A nanobody against a Lactococcus HTH cro/C1-type domain-containing protein

The target sequence: MTLTSERIRQSRKDKALTLQELAEMMKVNKSTIVKWENGTNVPRIQTIESLSQFLEVDKGYLLGTQNERRTMSLTEFVESIDENQLVYNYRHLSRENKVILKGITDLMLENQE

The starting nanobody, a VHH of 125 residues: QVQLVESGGGSVQAGGSLRLSCAASGSTSGIFIMGWFRQAPGKEREGVAALSTGDGSTYYADSVKGRFTVSLDNAKNTVYLQMNSLKPEDTALYYCAALQRVRGSSGRRYRYSYWGQGTQVTVSA

The site on this Lactococcus helix-turn-helix protein is largely helical and draws on three stretches, Lys15 to Met25, Ser50 to Glu56 and Thr71 to Asp82, which mix acidic and hydrophobic side chains. Both chains are numbered sequentially, with no antibody numbering scheme. All structures and binding outcomes here are computational estimates, and none has been measured. The starting nanobody, which has no well-defined modelled position on the target, serves as the first lead.

1. The first candidate has asparagine in place of Arg108, in CDR3, and is predicted to bind more weakly than the current lead. The mutation removes a positive charge, but neither version docks convincingly, so no contact explains the drop.

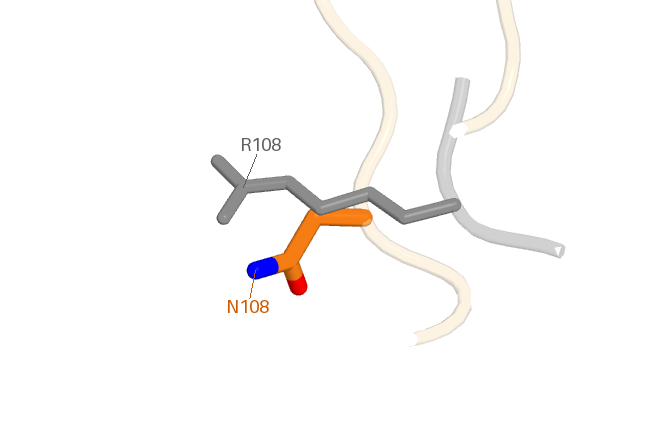
Asparagine in place of Arg108, with no target residue near enough to draw; in the close-ups, old side chains are gray, new ones orange and target residues blue. Dashes in these pictures mark polar contacts in a single prediction; a bond that most other predictions lack is treated as absent in the text.

2. Valine in place of Ser106, also in CDR3, leaves the binder no more or less sticky in the prediction. The valine finds no consistent partner on the target, and the starting sequence remains the lead.

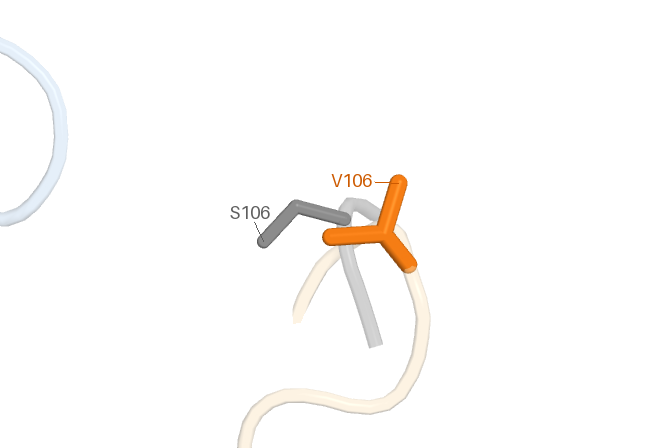
Valine in place of Ser106, with no target residue within drawing range.

3. With lysine in place of Tyr110 in CDR3, predicted target engagement is reduced. An aromatic ring gives way to a flexible cation, though without a reliable pose for either version the structural cause stays open.

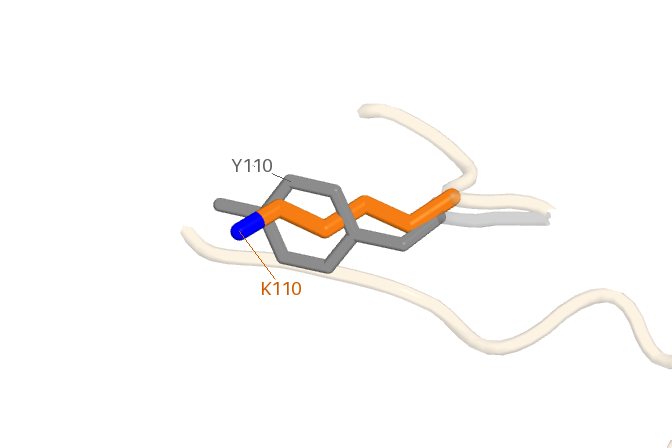
Lysine in place of Tyr110, with the old binder overlaid on the new pose and no target residue nearby.

4. Next comes phenylalanine in place of Tyr112 in CDR3, and the computed binding is weaker than the lead's. Only a hydroxyl is removed. Placement is again too uncertain to tell why that matters, and the lead is unchanged.

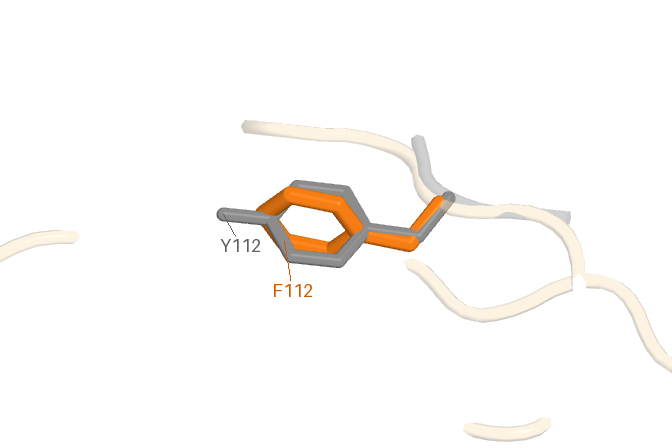
Phenylalanine in place of Tyr112, with the old binder overlaid on the new pose and no target residue nearby.

5. Arginine in place of Ser57 in CDR2, with arginine in place of Ser105 and alanine in place of Tyr112 in CDR3, makes the binder stickier in the model. There is now a defined pose. Arg57 forms a salt bridge with the target's Asp82, Arg105 hydrogen-bonds to the backbone of its Val28, and Ala112 rests against its Phe54. Added positive charge plausibly suits an acidic site, and a methyl group may fit where a ring cannot, but the contributions are inseparable. All three mutations are carried forward.

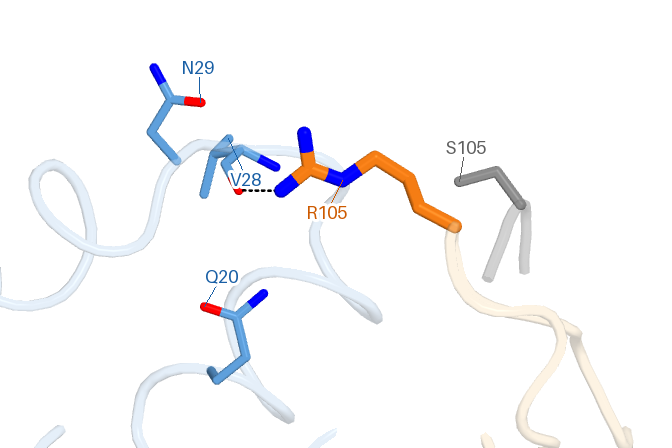
Arginine in place of Ser105, overlaid with the old binder, near target Gln20, Val28 and Asn29.

6. This candidate combines tryptophan in place of Gly35 in CDR1 with arginine in place of Leu99 and phenylalanine in place of Tyr114 in CDR3. Predicted engagement falls sharply, and the pose becomes unreliable. In the lead, Gly35 grazes the target's Leu74, Leu99 lies against its Leu74 and Thr75, and Tyr114 meets its Gln53. Crowding around Leu74 is a reasonable suspicion, though no single mutation can be blamed.

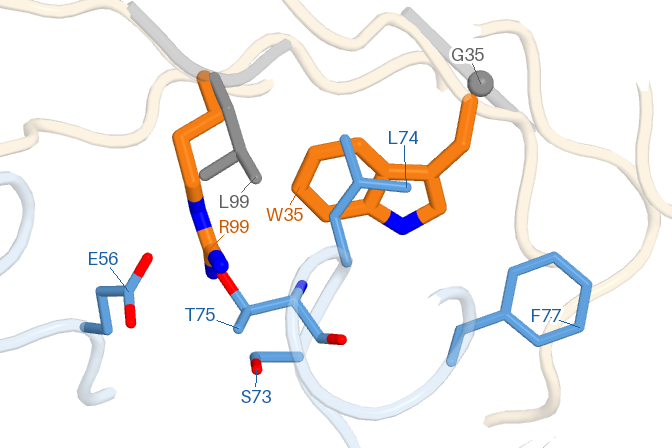
Arginine in place of Leu99 and tryptophan in place of Gly35, laid onto the earlier pose beside target Glu56, Leu74, Thr75 and Phe77.

7. With tryptophan in place of Val102 in CDR3, the binder is predicted to bind far more strongly than the current lead. Valine touches only the target's Phe54, whereas the indole reaches both Phe54 and Met25, probably burying more hydrophobic surface. The rest of the binder adjusts: Gln1 now meets target Phe54, and Arg105 lies against target Glu24 and hydrogen-bonds to it through its own backbone. Binder Phe37 and Ala97 lose contact with target Phe77 and Leu74, respectively. This candidate becomes the lead.

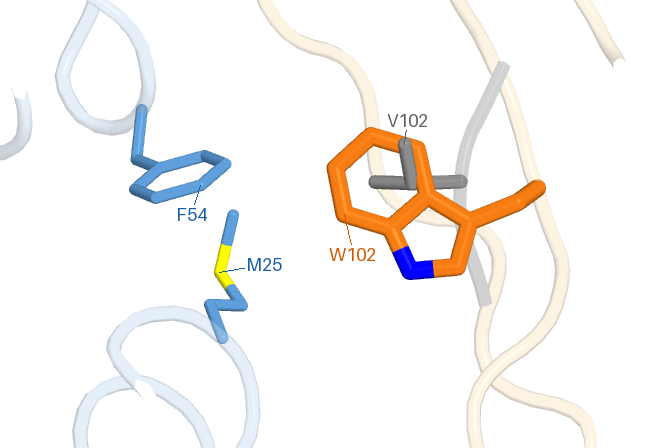
Tryptophan in place of Val102, overlaid with the old binder, beside target Met25 and Phe54.

8. Phenylalanine in place of Leu99 renders the binder much less sticky in the prediction. Leucine sits against the target's Leu74 and Thr75, but with phenylalanine there is no dependable docking. Both are hydrophobic, so the likelier difficulty is the size and rigidity of the ring.

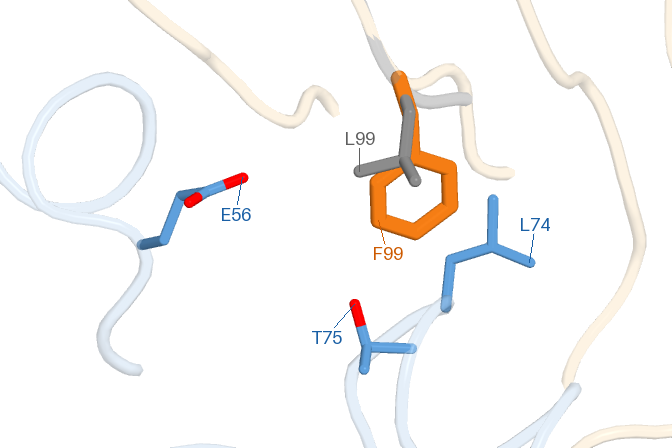
Phenylalanine in place of Leu99, with target Glu56, Leu74 and Thr75.

9. For asparagine in place of Ile33 in CDR1, modelled engagement is greatly reduced. Isoleucine covers the target's Leu74 and Val78, and the variant loses its defined pose. An amide is presumably a poor substitute there, since these aliphatic side chains offer it no hydrogen bonds in exchange for the water it sheds.

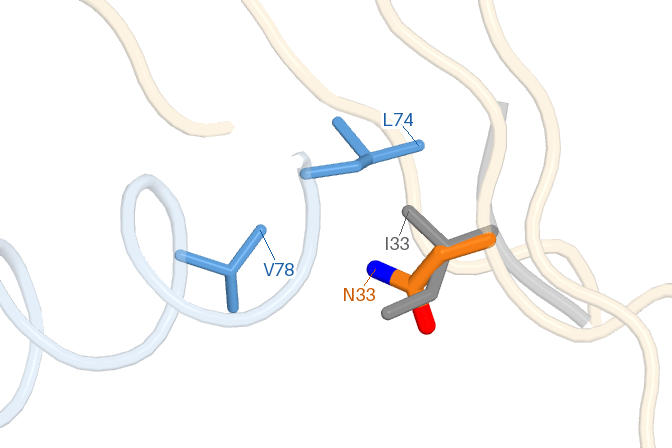
Asparagine in place of Ile33, laid onto the earlier pose beside target Leu74 and Val78.

10. The candidate with proline in place of Arg105 is expected to bind about as strongly as the current lead. Proline keeps the contact with the target's Glu24 but not the backbone hydrogen bond. Neither that bond nor the charge at 105 seems essential in this setting. The lead retains its arginine.

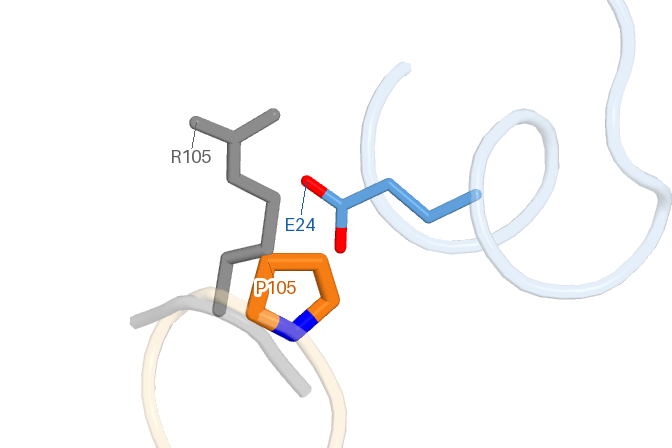
Proline in place of Arg105, beside target Glu24.

11. Alanine in place of Arg108, asparagine in place of Tyr110 and threonine in place of Ser113, all in CDR3, leave the binder far less sticky by computation. Arg108 forms a salt bridge with the target's Glu21 and hydrogen-bonds to the backbone of its Lys15 and Ala16; alanine merely brushes Glu21. Tyr110 spans target Leu17, Glu21 and Met25 and hydrogen-bonds to Glu24; asparagine keeps only Met25. Threonine preserves the serine's bonds to target Gln53 and Glu56, which points toward the two shortened side chains without separating them. Binder Glu44 also comes unfavorably close to target Glu68.

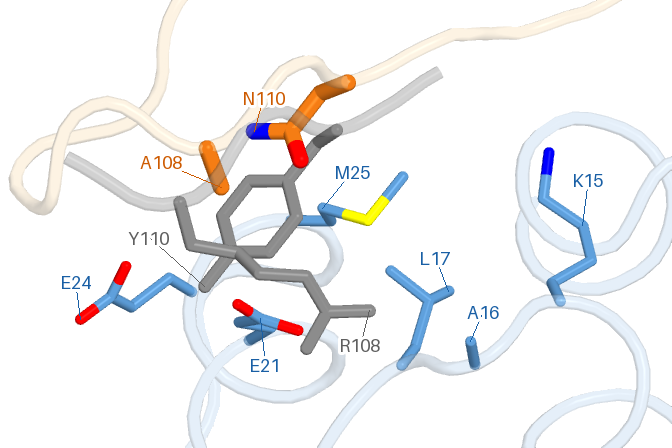
Asparagine in place of Tyr110 and alanine in place of Arg108, with target Lys15, Ala16, Leu17, Glu21, Glu24 and Met25.

12. With glutamine in place of Leu99, predicted engagement improves. The leucine's nonpolar contacts with target Leu74 and Thr75 give way to hydrogen bonds with Glu56 and with both the side chain and backbone of Thr75. Binder Arg45, Ala61 and Ala97 gain contacts with target Thr71, Phe77 and Leu74, respectively, and a like-charge approach between binder Arg111 and target Lys15 disappears. Taken with the phenylalanine result, this suggests a confined spot whose polar groups reward a slender hydrogen-bonding partner. The glutamine joins the lead.

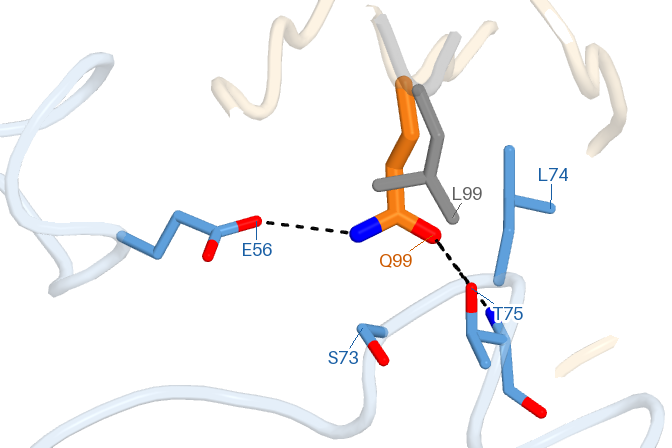
Glutamine in place of Leu99, with target Glu56, Ser73, Leu74 and Thr75.

13. Lysine in place of Tyr110 returns, now in a well-docked binder, and is predicted to bind far more weakly than the current lead. Lysine still reaches the target's Leu17 and forms a salt bridge with its Glu21, but it gives up the tyrosine's contacts with Glu24 and Met25. Nearby, binder Arg108 loses its bond to the backbone of target Lys15, and binder Arg111 again approaches that lysine's charge. One new ion pair apparently cannot replace a ring that covers the patch and may also brace the loop.

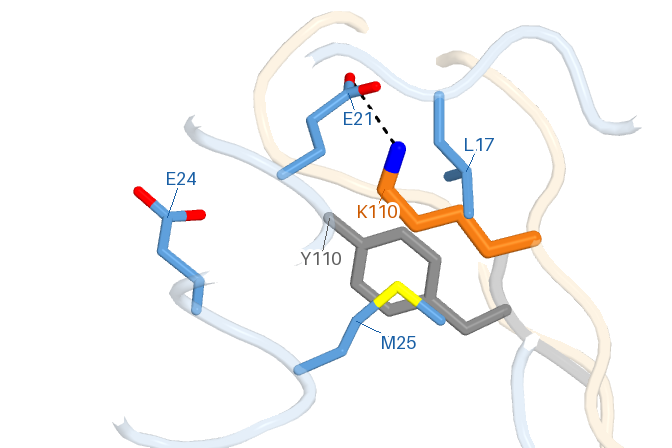
Lysine in place of Tyr110, with target Leu17, Glu21, Glu24 and Met25.

14. Leucine in place of Tyr59 in CDR2, with histidine in place of Tyr110 and glutamine in place of Tyr114 in CDR3, makes the modelled binder much less sticky. No trustworthy pose remains. In the lead, Tyr59 covers the target's Val78 and Ile81, Tyr110 its patch from Leu17 to Met25, and Tyr114 its Gln53. Losing three broad rings probably costs considerable buried surface, but their individual shares are unknown.

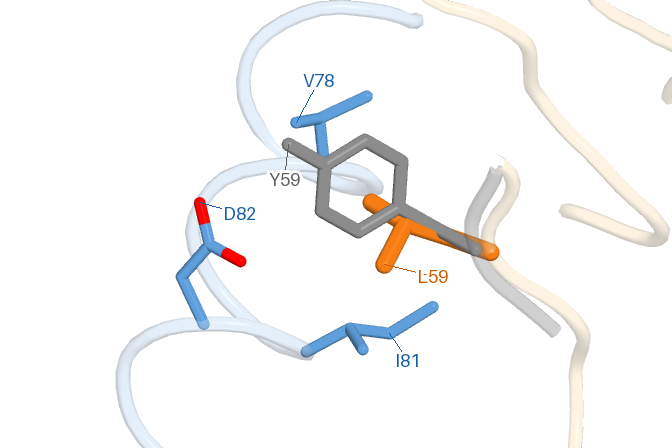
Leucine in place of Tyr59, with target Val78, Ile81 and Asp82.

15. With leucine in place of Ile33, valine in place of Trp102 and serine in place of Arg105, computed engagement is reduced. Leucine actually extends the isoleucine's contact from target Leu74 to Thr75 and Val78, and serine hydrogen-bonds to target Glu24. Valine, however, holds neither of the tryptophan's partners, Met25 and Phe54, and binder Tyr110 shifts its hydrogen bond from target Glu24 to Glu21. Given candidate 7, the missing tryptophan is the likeliest cause.

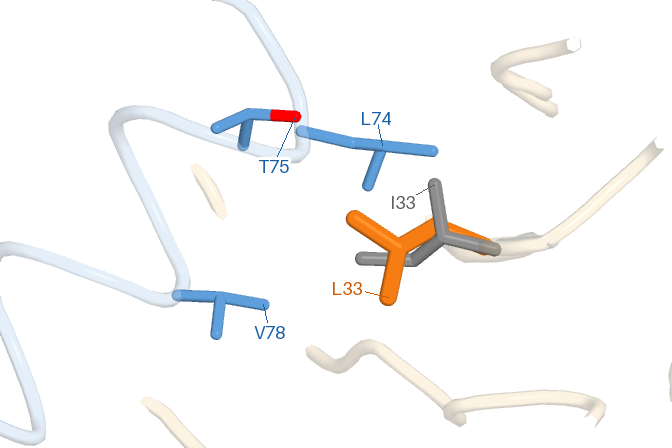
Leucine in place of Ile33, with target Leu74, Thr75 and Val78.

16. The candidate with tyrosine in place of Gly35 is predicted to bind far more weakly than the current lead, and its placement becomes uncertain. Glycine already skims the target's Leu74, so a ring probably has no room, whether against the target or within the nanobody. This agrees with candidate 6, and here the change at 35 stands alone.

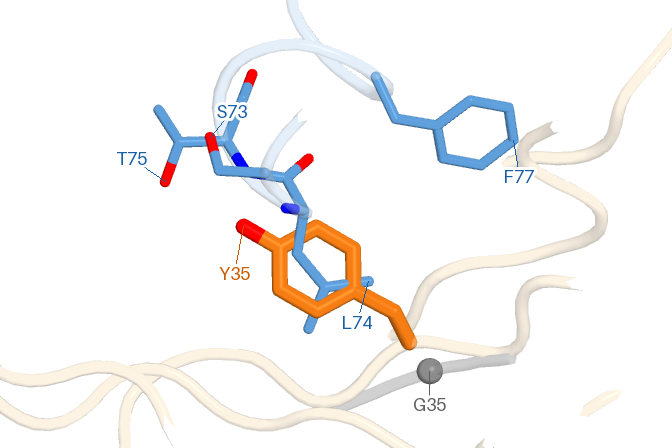
Tyrosine in place of Gly35, laid onto the earlier pose beside target Ser73, Leu74, Thr75 and Phe77.

17. Lysine in place of Ala112 renders the binder much less sticky in the model. Alanine nestles against the target's Phe54, whereas lysine makes no lasting contact. Binder Gln1 also loses target Ser50 and Phe54, and Trp102 loses target Met25. A long, charged side chain seems to unsettle this cluster, consistent with a position that prefers something small.

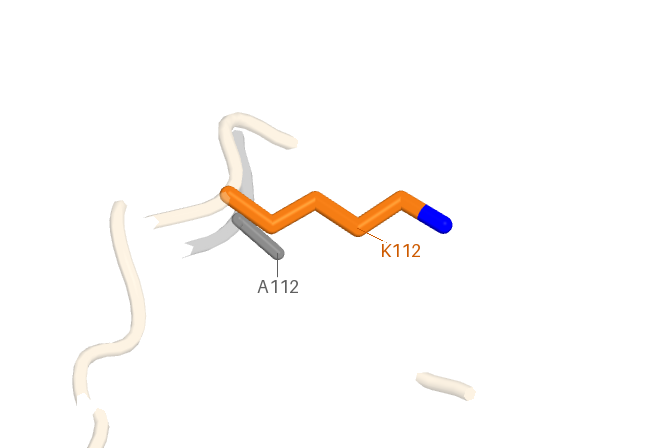
Lysine in place of Ala112, with the old binder overlaid on the new pose and no target residue nearby.

18. For leucine in place of Phe32 in CDR1, predicted engagement is reduced. Phenylalanine only grazes the target's Thr75, and leucine has no regular partner, so direct contact explains little. The effect may be indirect: binder Gln99 loses its bond to the backbone of Thr75, Ala61 leaves target Phe77, and Arg111 moves near the like charge of target Lys15.

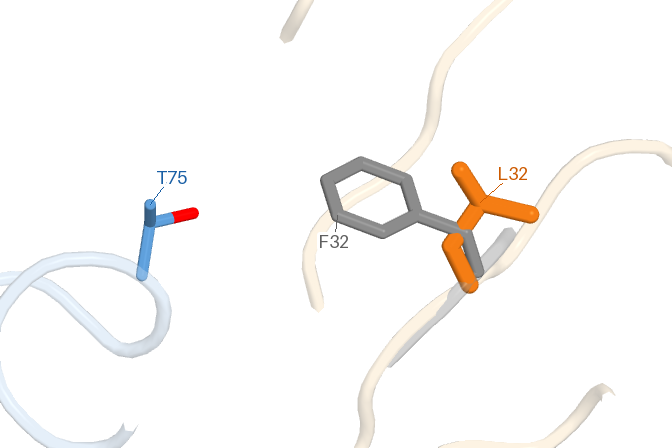
Leucine in place of Phe32, beside target Thr75.

The best design overall is candidate 12, which carries Arg57, Gln99, Trp102, Arg105 and Ala112. It has a confidently modelled interface and is predicted to bind far more strongly than the starting nanobody.

Its sequence: QVQLVESGGGSVQAGGSLRLSCAASGSTSGIFIMGWFRQAPGKEREGVAALSTGDGRTYYADSVKGRFTVSLDNAKNTVYLQMNSLKPEDTALYYCAAQQRWRGRSGRRYRASYWGQGTQVTVSA

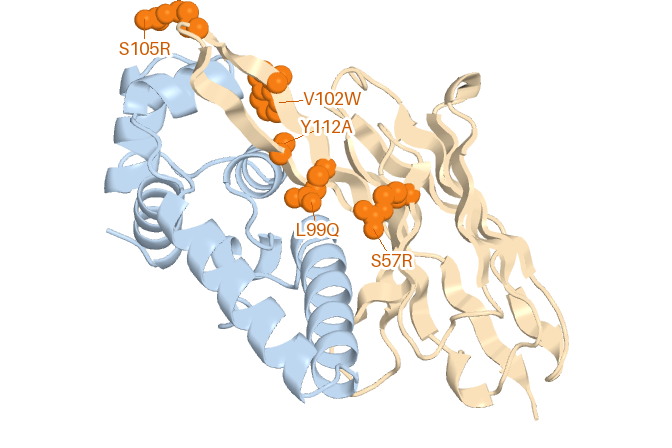
The whole final complex, with the target pale blue, the binder pale orange and the side chains that differ from the start as orange spheres.

The predictions favor a binder whose CDR3 carries most of the interface. Around the target's Met25 and Phe54, they favor a large aromatic at binder position 102 and a small side chain at 112. Along the target's Lys15 to Met25, they favor tyrosine at 110, for both ring and hydroxyl, and arginine at 108, which pairs with Glu21 and bonds to the backbone. Position 99 does best with a neutral amide that reaches target Glu56 and Thr75. Binder Arg111 and Ser113 also engage Glu56, while Gln1, Ser113 and Tyr114 meet Gln53.

Against the target's stretch from Thr71 to Ile81, the models favor a largely nonpolar surface: an aliphatic residue at binder position 33 and glycine at 35, with Phe37, Ala50, Tyr59, Ala61 and Ala97 supplying further contact. Phe32 is worth keeping, perhaps as support. Position 105 looks tolerant, and the value of Arg57 is unproven, since it is never tested alone and its salt bridge is absent from the final model.

The predictions argue against rings at 35 or 99, asparagine at 33, and lysine at 110 or 112. Although the site is acidic, positive charge appears to be no substitute for a side chain that fits.